# Editing a minibinder against ribosomal protein uL5

The target was uL5, a protein of the large ribosomal subunit from Methanosphaera stadtmanae.

Target sequence: MNVMQKPFIAKATINIGVGEGGEKLTRAEKLIETLVDQKPVRTYSKVTNPEFGIRKKQPIACKVTLRGEKADKIISMVLSGLENRIKASQFDKEGNVSFGIREHIDIPGVKYDPDIGIFGMDVSVTFQKPGHRIKERRLRPKKLPQAQRVTKEESMEYMKENFNVTIE

Starting binder, 77 residues: SEREERRFEFLRRRFEEVIGDEPDLFEEFLEFADENPELFADFEEVEGASLVRQRRWFLRRYLKFEEWQRERRRRNQ

Co-folded model of the target and the binder:
């Protein structure tokens, strides 16, 4: 098999939607940092009240983007909380997959901390193939055809082989 | 009894996994369980379920235990 045709995980994004700022959002950030050892960033609401002019956006969620080993680790952890079961419908046509847990305590080995509380989280996994970066050394770059795109079937097989998941 | 010993060992394992090594707190949790046996009556069904389900079942009881502790502290004031 040509190595350039095998998909790999480009990144995993973890999101905790809180719907509000303040202490609850701070606890969610601490949870992410505890699980992945990387500081998350805040995401903000849209401005929703034009009668009073532009209002400052409020932080309502936090997310972290992980690559390499950290991405593989958190994917495995969250999948273990789902008993390694995901649905085929959770894969999109580009081969990316999304799944989540309603309560982070479902992850085996995670302890309950009353100072943090309980949060759900969503994981988005992005796949790519080698050569996704167009070779800029070419004098006239050309569009690579379908071989550079990840299919749903390819990412499903990747997840089965690398994370021992059952796709329902 | 055997059932009581099985309940104790089940709760001890879940407590250590979800909460940690807290022997004084575990003794208080057992007191809560003894005072509220109906909350734990189905533990035998849960023993046969997945670890995720067992941990969730346990956490729900532990959260009720925290409420029970708060009420107990209020009464002692």
């Amino acid at each position: 098999m040509n190595v350039m045709q095998k998909p790999f995980i480009a990144k995993a994004t973890i999101n905790i939607g809180v719907g509000e700022g303040g202490e609850k959002l701070t606890r969610a950030e601490k949870l992410i940092e505890t699980l992945v050892d990387q500081k998350p960033v805040r995401t903000y609401s849209k401005v929703t009240n034009p009668e009073f002019g532009i209002r400052k956006k409020q932080p309502i969620a936090c997310k972290v983007t992980l690559r390499g080993e950290k991405a593989d680790k958190i994917i495995s952890m969250v999948l273990s909380g789902l008993e390694n079961r995901i649905k085929a419908s959770q894969f999109d046509k580009e081969g990316n997959v999304s799944f989540g847990i309603r309560e982070h305590i479902d992850i085996p080995g995670v302890k309950y901390d009353p100072d943090i509380g309980i949060f759900g989280m969503d994981v988005s996994v992005t796949f790519q193939k080698p050569g996704h970066r167009i070779k800029e050394r070419r004098l006239r770059p050309k569009k690579l055809p379908q071989a550079q795109r990840v299919t749903k079937e390819e990412s499903m097989e990747y997840m089965k082989e690398n994370f021992n998941v059952t796709i329902e | 009894s055997e059932r009581e010993e099985r309940r104790f060992e089940f709760l001890r394992r879940r407590f250590e996994e979800v909460i940690g090594d807290e022997p004084d707190l575990f003794e208080e949790f057992l007191e809560f369980a003894d005072e509220n046996p109906e909350l734990f009556a189905d533990f035998e069904e849960v023993e046969g379920a997945s670890l995720v389900r067992q941990r969730r079942w346990f956490l729900r009881r532990y959260l009720k235990f925290e409420e029970w502790q708060r009420e107990r502290r209020r009464r002692n004031q």

The site on the target consisted mostly of loops. It included the acidic Glu83, Glu103 and Asp106, the nonpolar Ile105, Pro108 and Ile118, and the aromatic Tyr112. The binder met it mainly through helix 4, with further contacts from helix 1. All structures and outcomes described here were computed by a structure prediction model rather than measured, and real binding may differ.

Each design was a single edit of the running best, initially the starting binder.

## V52G

Binder Val52, in helix 4, packed against target Gly81, Glu83 and Asp106. With V52G in place, predicted binding was far weaker than for the running best. The model could not place this variant reliably. Glycine probably left a gap at the interface and may also have destabilized the helix.

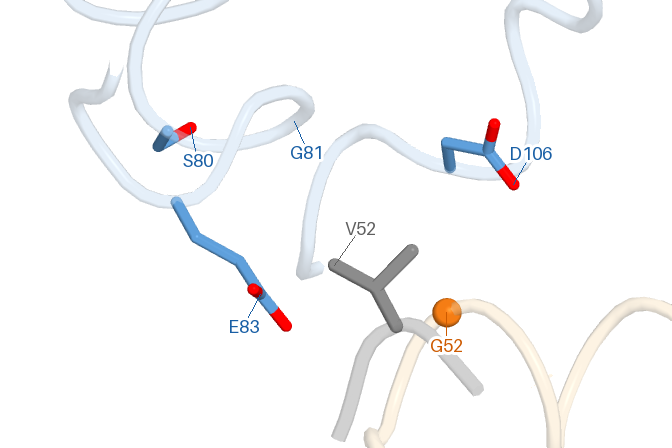
V52G with target Ser80, Gly81, Glu83 and Asp106, showing the old side chain in gray, the new one in orange and target residues in blue. Throughout, dashed lines are the polar contacts of just the one model drawn; some don't hold up in repeat predictions, and the text doesn't count them.

## S50N

Ser50, in a binder loop, formed a hydrogen bond to target Glu83. The S50N variant had lower predicted affinity than the running best. Asparagine kept the bond and added packing against Glu83, so the contacts did not explain the loss.

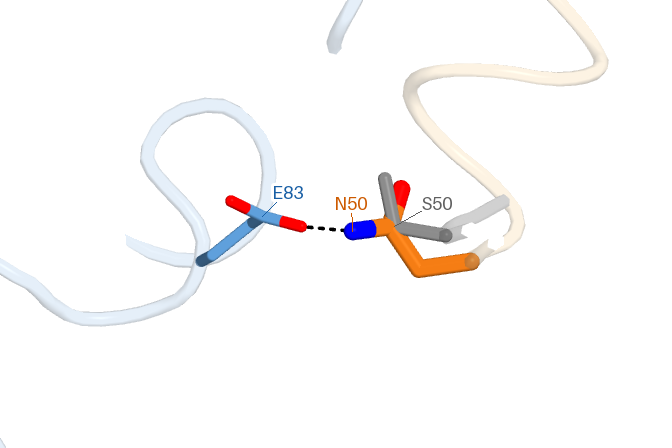
S50N beside target Glu83.

## L63M

Binder Leu63, in helix 4, rested against target Tyr112. L63M was predicted to make the binder inferior to the running best. Methionine lay against target Ile118 instead, and its flexible chain may have fitted less snugly than leucine.

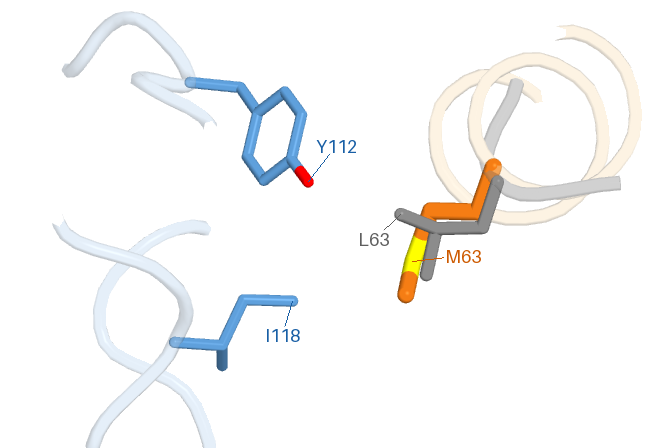
L63M with target Tyr112 and Ile118.

## R55G

Binder Arg55, in helix 4, hydrogen-bonded to the backbone of target Ile105, Ile107 and Val110 and packed against Pro108. The modelled complex bearing R55G was far looser than with the running best. No dependable binding arrangement emerged. Arginine can donate hydrogen bonds to several carbonyls at once, so the edit probably removed an anchor.

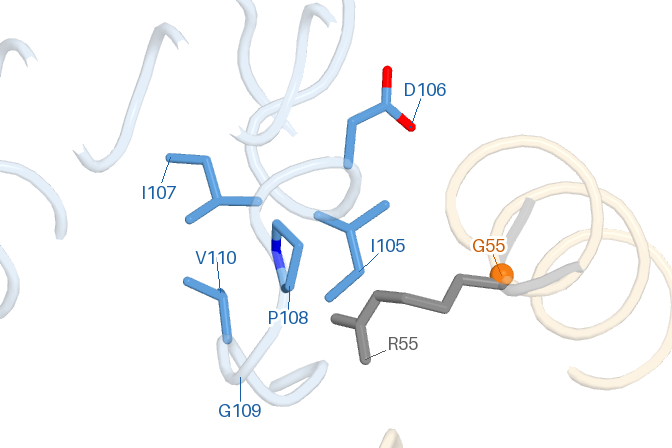
R55G laid onto the earlier design's pose, with target Ile105 through Val110.

## L63F

L63F put an aromatic ring in place of the binder leucine that touched target Tyr112. The predicted result was a loss of binding relative to the running best. Phenylalanine reached both Tyr112 and Ile118, but binder Leu59 lost contact with target Ile118, Arg60 lost its salt bridge to Glu103, and Glu66 lost its hydrogen bond to Tyr112. The ring may have displaced its neighbors.

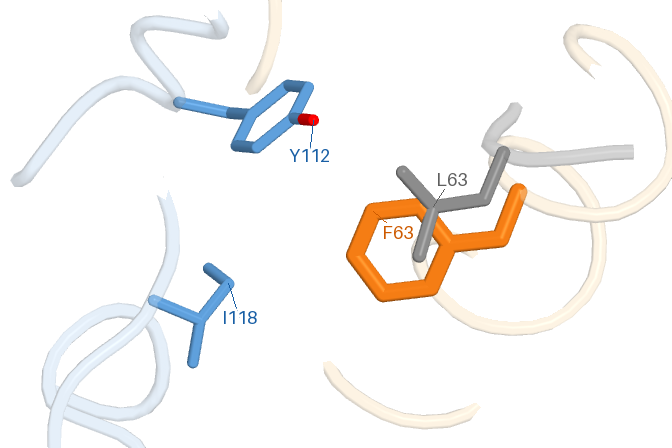
L63F with target Tyr112 and Ile118.

## E27R

Binder Glu27, in helix 2, made no persistent contact with the target. With E27R in place, predicted binding was stronger than for the running best. Arginine made none either, leaving the gain unexplained by contacts. The charge reversal might have suited the acidic site from a distance or altered interactions within the binder. This design became the running best.

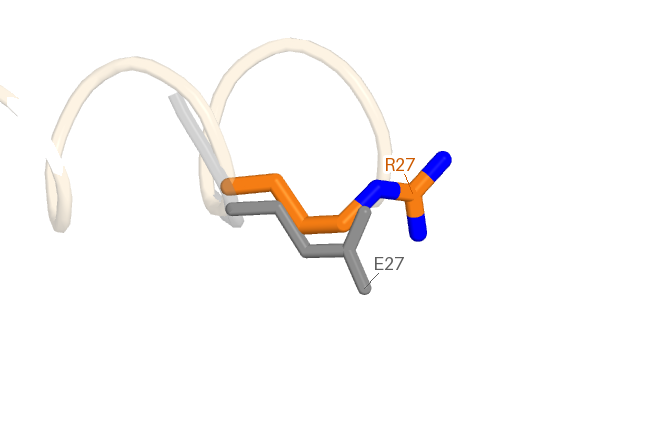
E27R, with no target residue near enough to draw.

## L63I

L63I replaced binder Leu63, which lay against target Tyr112, with its isomer. The variant's computed affinity was lower than that of the running best, which now carried E27R. Isoleucine only grazed Tyr112 and Ile118. As with methionine and phenylalanine, a nonpolar side chain was not enough, suggesting that shape mattered here.

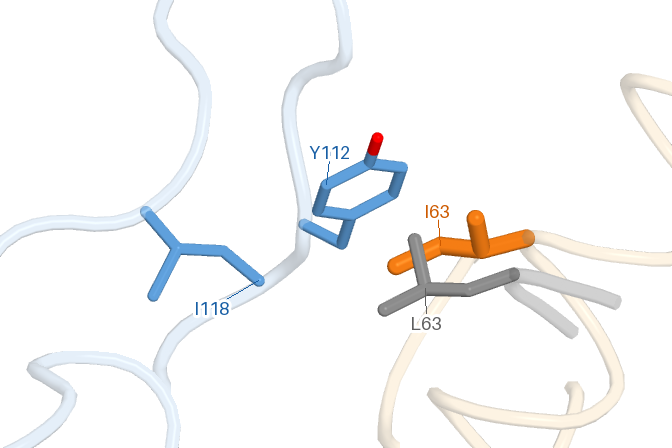
L63I with target Tyr112 and Ile118.

## R55F

R55F exchanged binder Arg55, with its hydrogen bonds to the target backbone and packing against Pro108, for phenylalanine. The edit was predicted to make the binder far inferior to the running best. Its position on the target became uncertain. Bulk alone apparently could not replace arginine's charged, hydrogen-bonding tip.

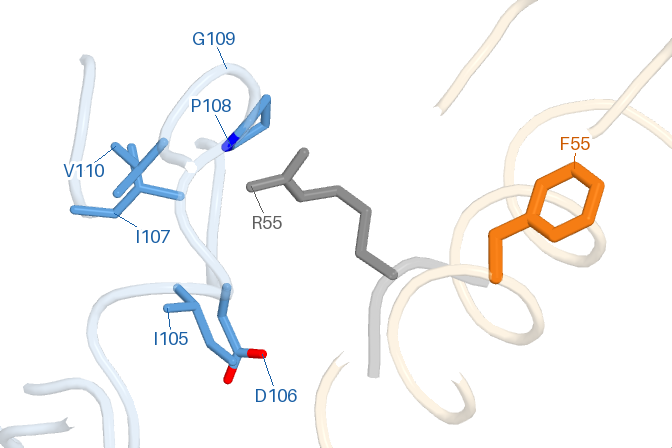
R55F with target Ile105 through Val110.

## E66Y

Binder Glu66, in helix 4, both hydrogen-bonded to target Tyr112 and packed against it. The complex bearing E66Y was expected to be looser than with the running best. The new tyrosine lost both interactions and merely brushed target Pro114. Its rigid ring may have been unable to settle beside Tyr112.

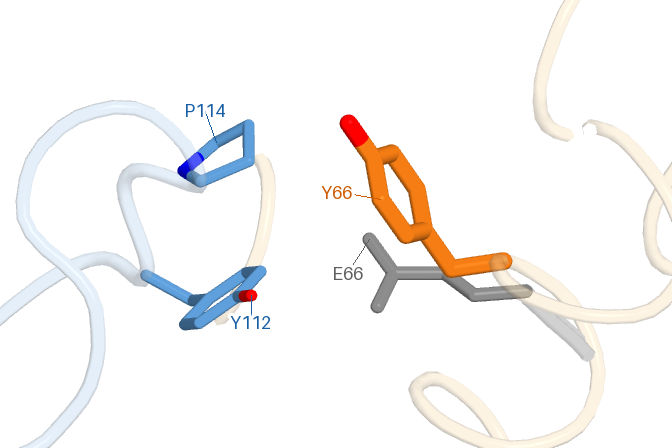
E66Y with target Tyr112 and Pro114.

## E17N

Binder Glu17, in helix 1, used its backbone to hydrogen-bond to target Lys111. For E17N, the binding prediction was parity with the running best. Asparagine preserved the bond, probably because it required no particular side chain atom. The edit was not carried forward.

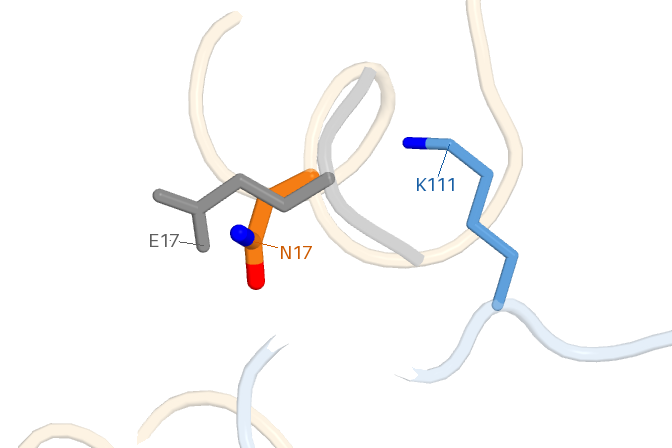
E17N beside target Lys111.

## L59H

Binder Leu59, in helix 4, sat against target Ile105, Tyr112 and Ile118. With L59H in place, modelled binding was weaker than for the running best. Histidine touched the same residues. Elsewhere, binder Leu63 lost contact with Tyr112, while Leu51 regained a contact with target Pro108 seen in the starting design. The polar ring probably matched the nonpolar patch poorly.

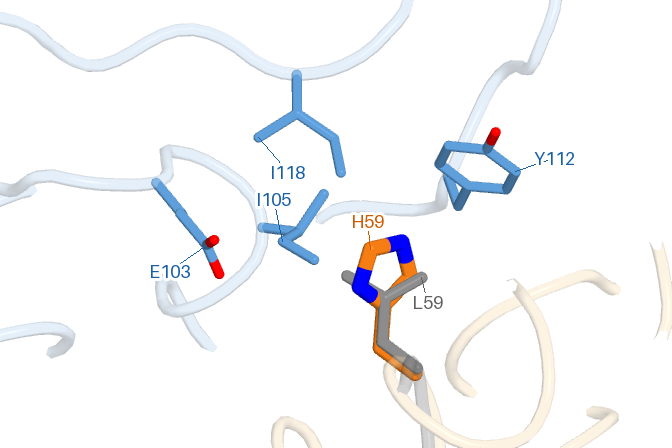
L59H with target Glu103, Ile105, Tyr112 and Ile118.

## Y62V

Binder Tyr62, in helix 4, leaned against target Tyr112. The Y62V variant had predicted affinity similar to that of the running best. Valine maintained the contact, and binder Leu51 gained packing against target Pro108. An aromatic ring thus seemed unnecessary here, but the edit was not kept.

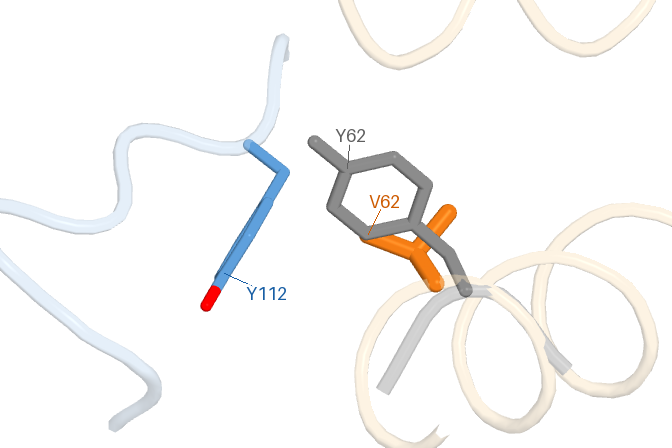
Y62V beside target Tyr112.

## V18Y

Binder Val18, in helix 1, shared a backbone-to-backbone hydrogen bond with target Tyr112. V18Y was predicted to leave the binder far inferior to the running best. The model found no convincing placement for it. Backbone pairing requires a close approach, which the larger tyrosine may have prevented, either directly or by disturbing the binder's fold.

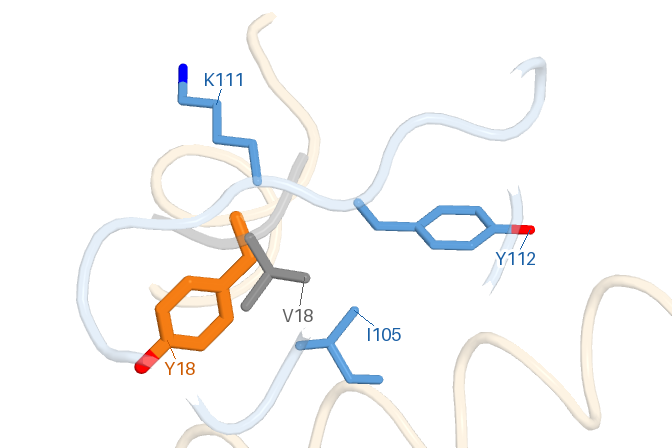
V18Y with target Ile105, Lys111 and Tyr112.

## R55Y

R55Y placed tyrosine where binder Arg55 had bonded to the backbone of target Ile105, Ile107 and Val110. The resulting complex was predicted to be far looser than with the running best. As with glycine and phenylalanine, no trustworthy pose was obtained. A lone hydroxyl presumably could not reproduce arginine's network of hydrogen bonds.

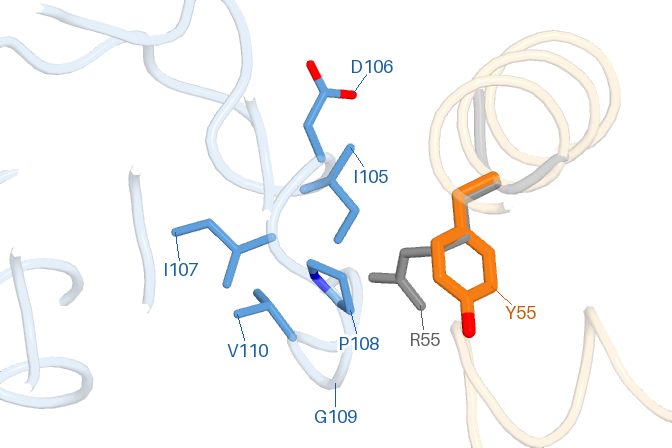
R55Y laid onto the earlier design's pose, with target Ile105 through Val110.

## R60G

Binder Arg60, in helix 4, formed a salt bridge with target Glu103. For R60G, the computed result was a loss of binding relative to the running best. Glycine made no lasting target contact, although binder Leu51 picked up packing against target Pro108. The missing charge pair was a likely cause, perhaps together with a less stable helix.

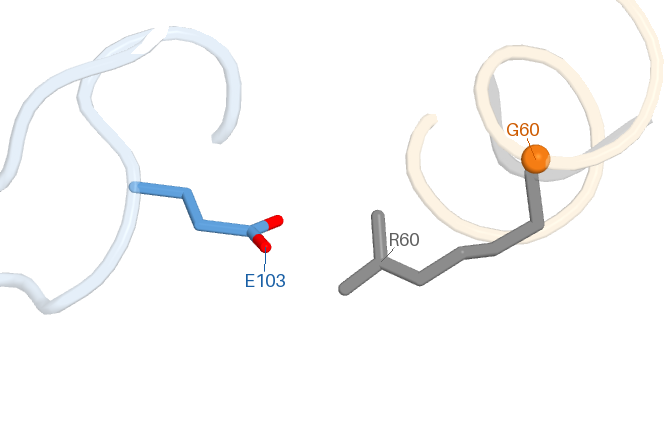
R60G beside target Glu103.

## L59F

L59F substituted phenylalanine for the binder leucine that contacted target Ile105, Tyr112 and Ile118. With this edit in place, predicted binding was stronger than for the running best. Phenylalanine kept the same partners, while binder Leu63 lost its packing against Tyr112. Histidine had caused that same loss, so the difference probably lay in the larger, nonpolar ring covering the patch better. The design with E27R and L59F became the running best.

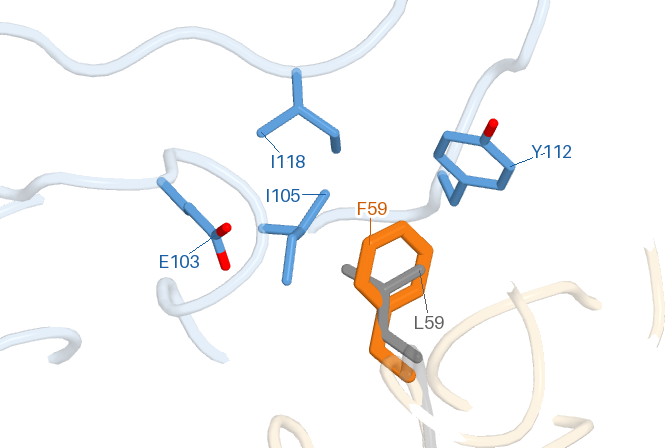
L59F with target Glu103, Ile105, Tyr112 and Ile118.

## E66M

In the new running best, binder Glu66 only skimmed target Tyr112 and Pro114. The E66M variant showed similar predicted affinity to that design. Methionine packed against Tyr112, but this contact apparently added little, and the edit was not retained.

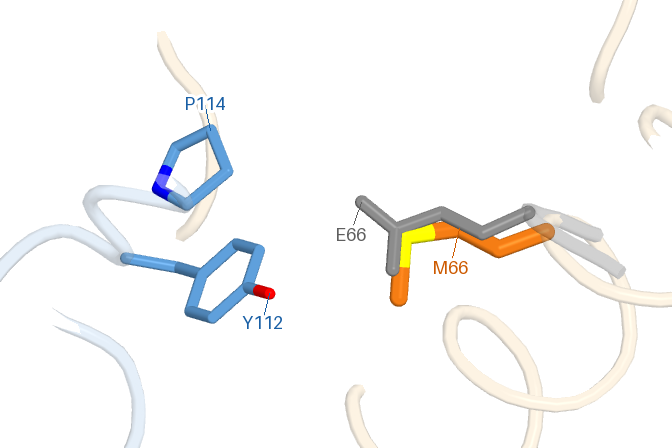
E66M with target Tyr112 and Pro114.

## E17R

E17R reversed the charge of binder Glu17, whose backbone still bonded to target Lys111. The edit was predicted to leave the binder on par with the running best. Arginine lost the bond and made only glancing contact with target Val110 and Lys111, suggesting that this position contributed little. The running best was unchanged.

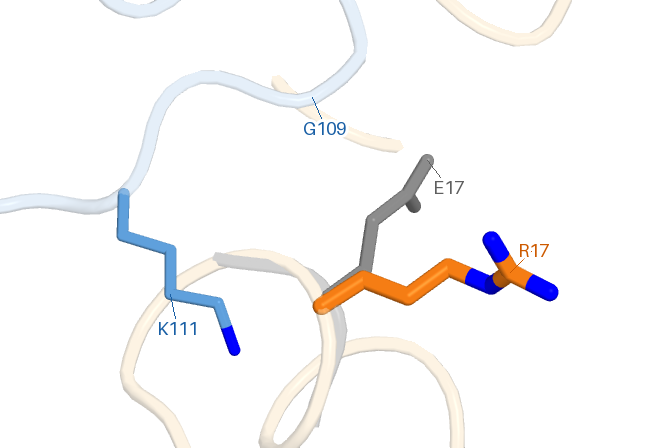
E17R with target Gly109 and Lys111.

## The binder with E27R and L59F

The best design overall carried E27R and L59F. It was predicted to bind far better than the starting binder, and its interface was modelled with confidence.

Final sequence: SEREERRFEFLRRRFEEVIGDEPDLFREFLEFADENPELFADFEEVEGASLVRQRRWFFRRYLKFEEWQRERRRRNQ

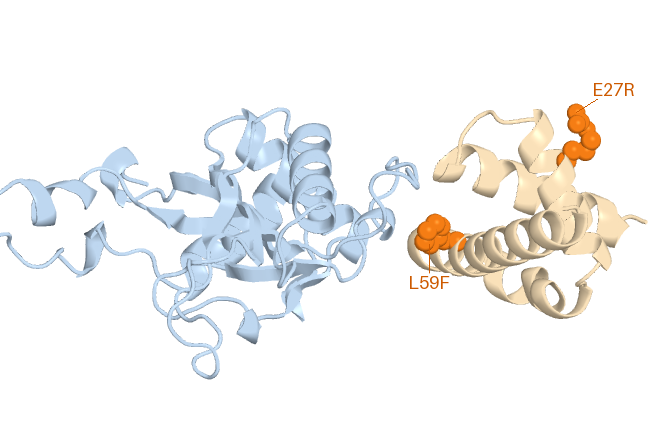
The whole final complex, with the target in pale blue, the binder in pale orange and the side chains changed by E27R and L59F as orange spheres.

## What the target wanted from a binder

The predictions favored an interface carried by binder helix 4. Position 55 called for arginine to bond to the target backbone, and position 52 for a packing side chain such as valine. At position 59, a large nonpolar residue suited target Ile105, Tyr112 and Ile118, with phenylalanine ahead of leucine and histidine behind it. Binder Arg60 was favored opposite target Glu103. Binder Arg56 likewise paired with target Asp106, although it was never edited.

Around this core, the predictions preferred a compact valine at binder position 18, serine at 50 and leucine at 63, though the last was varied only before L59F. Arginine was favored over glutamate at 27, away from the interface. Positions 17 and 62 tolerated the replacements tried, while 66 accepted methionine after L59F but had fared worse with tyrosine before it.

The edits most disfavored were those that replaced Arg55, removed the side chain at 52 or put bulky tyrosine at 18. Extra contacts alone did not ensure a predicted gain, as S50N, L63F and E66M showed.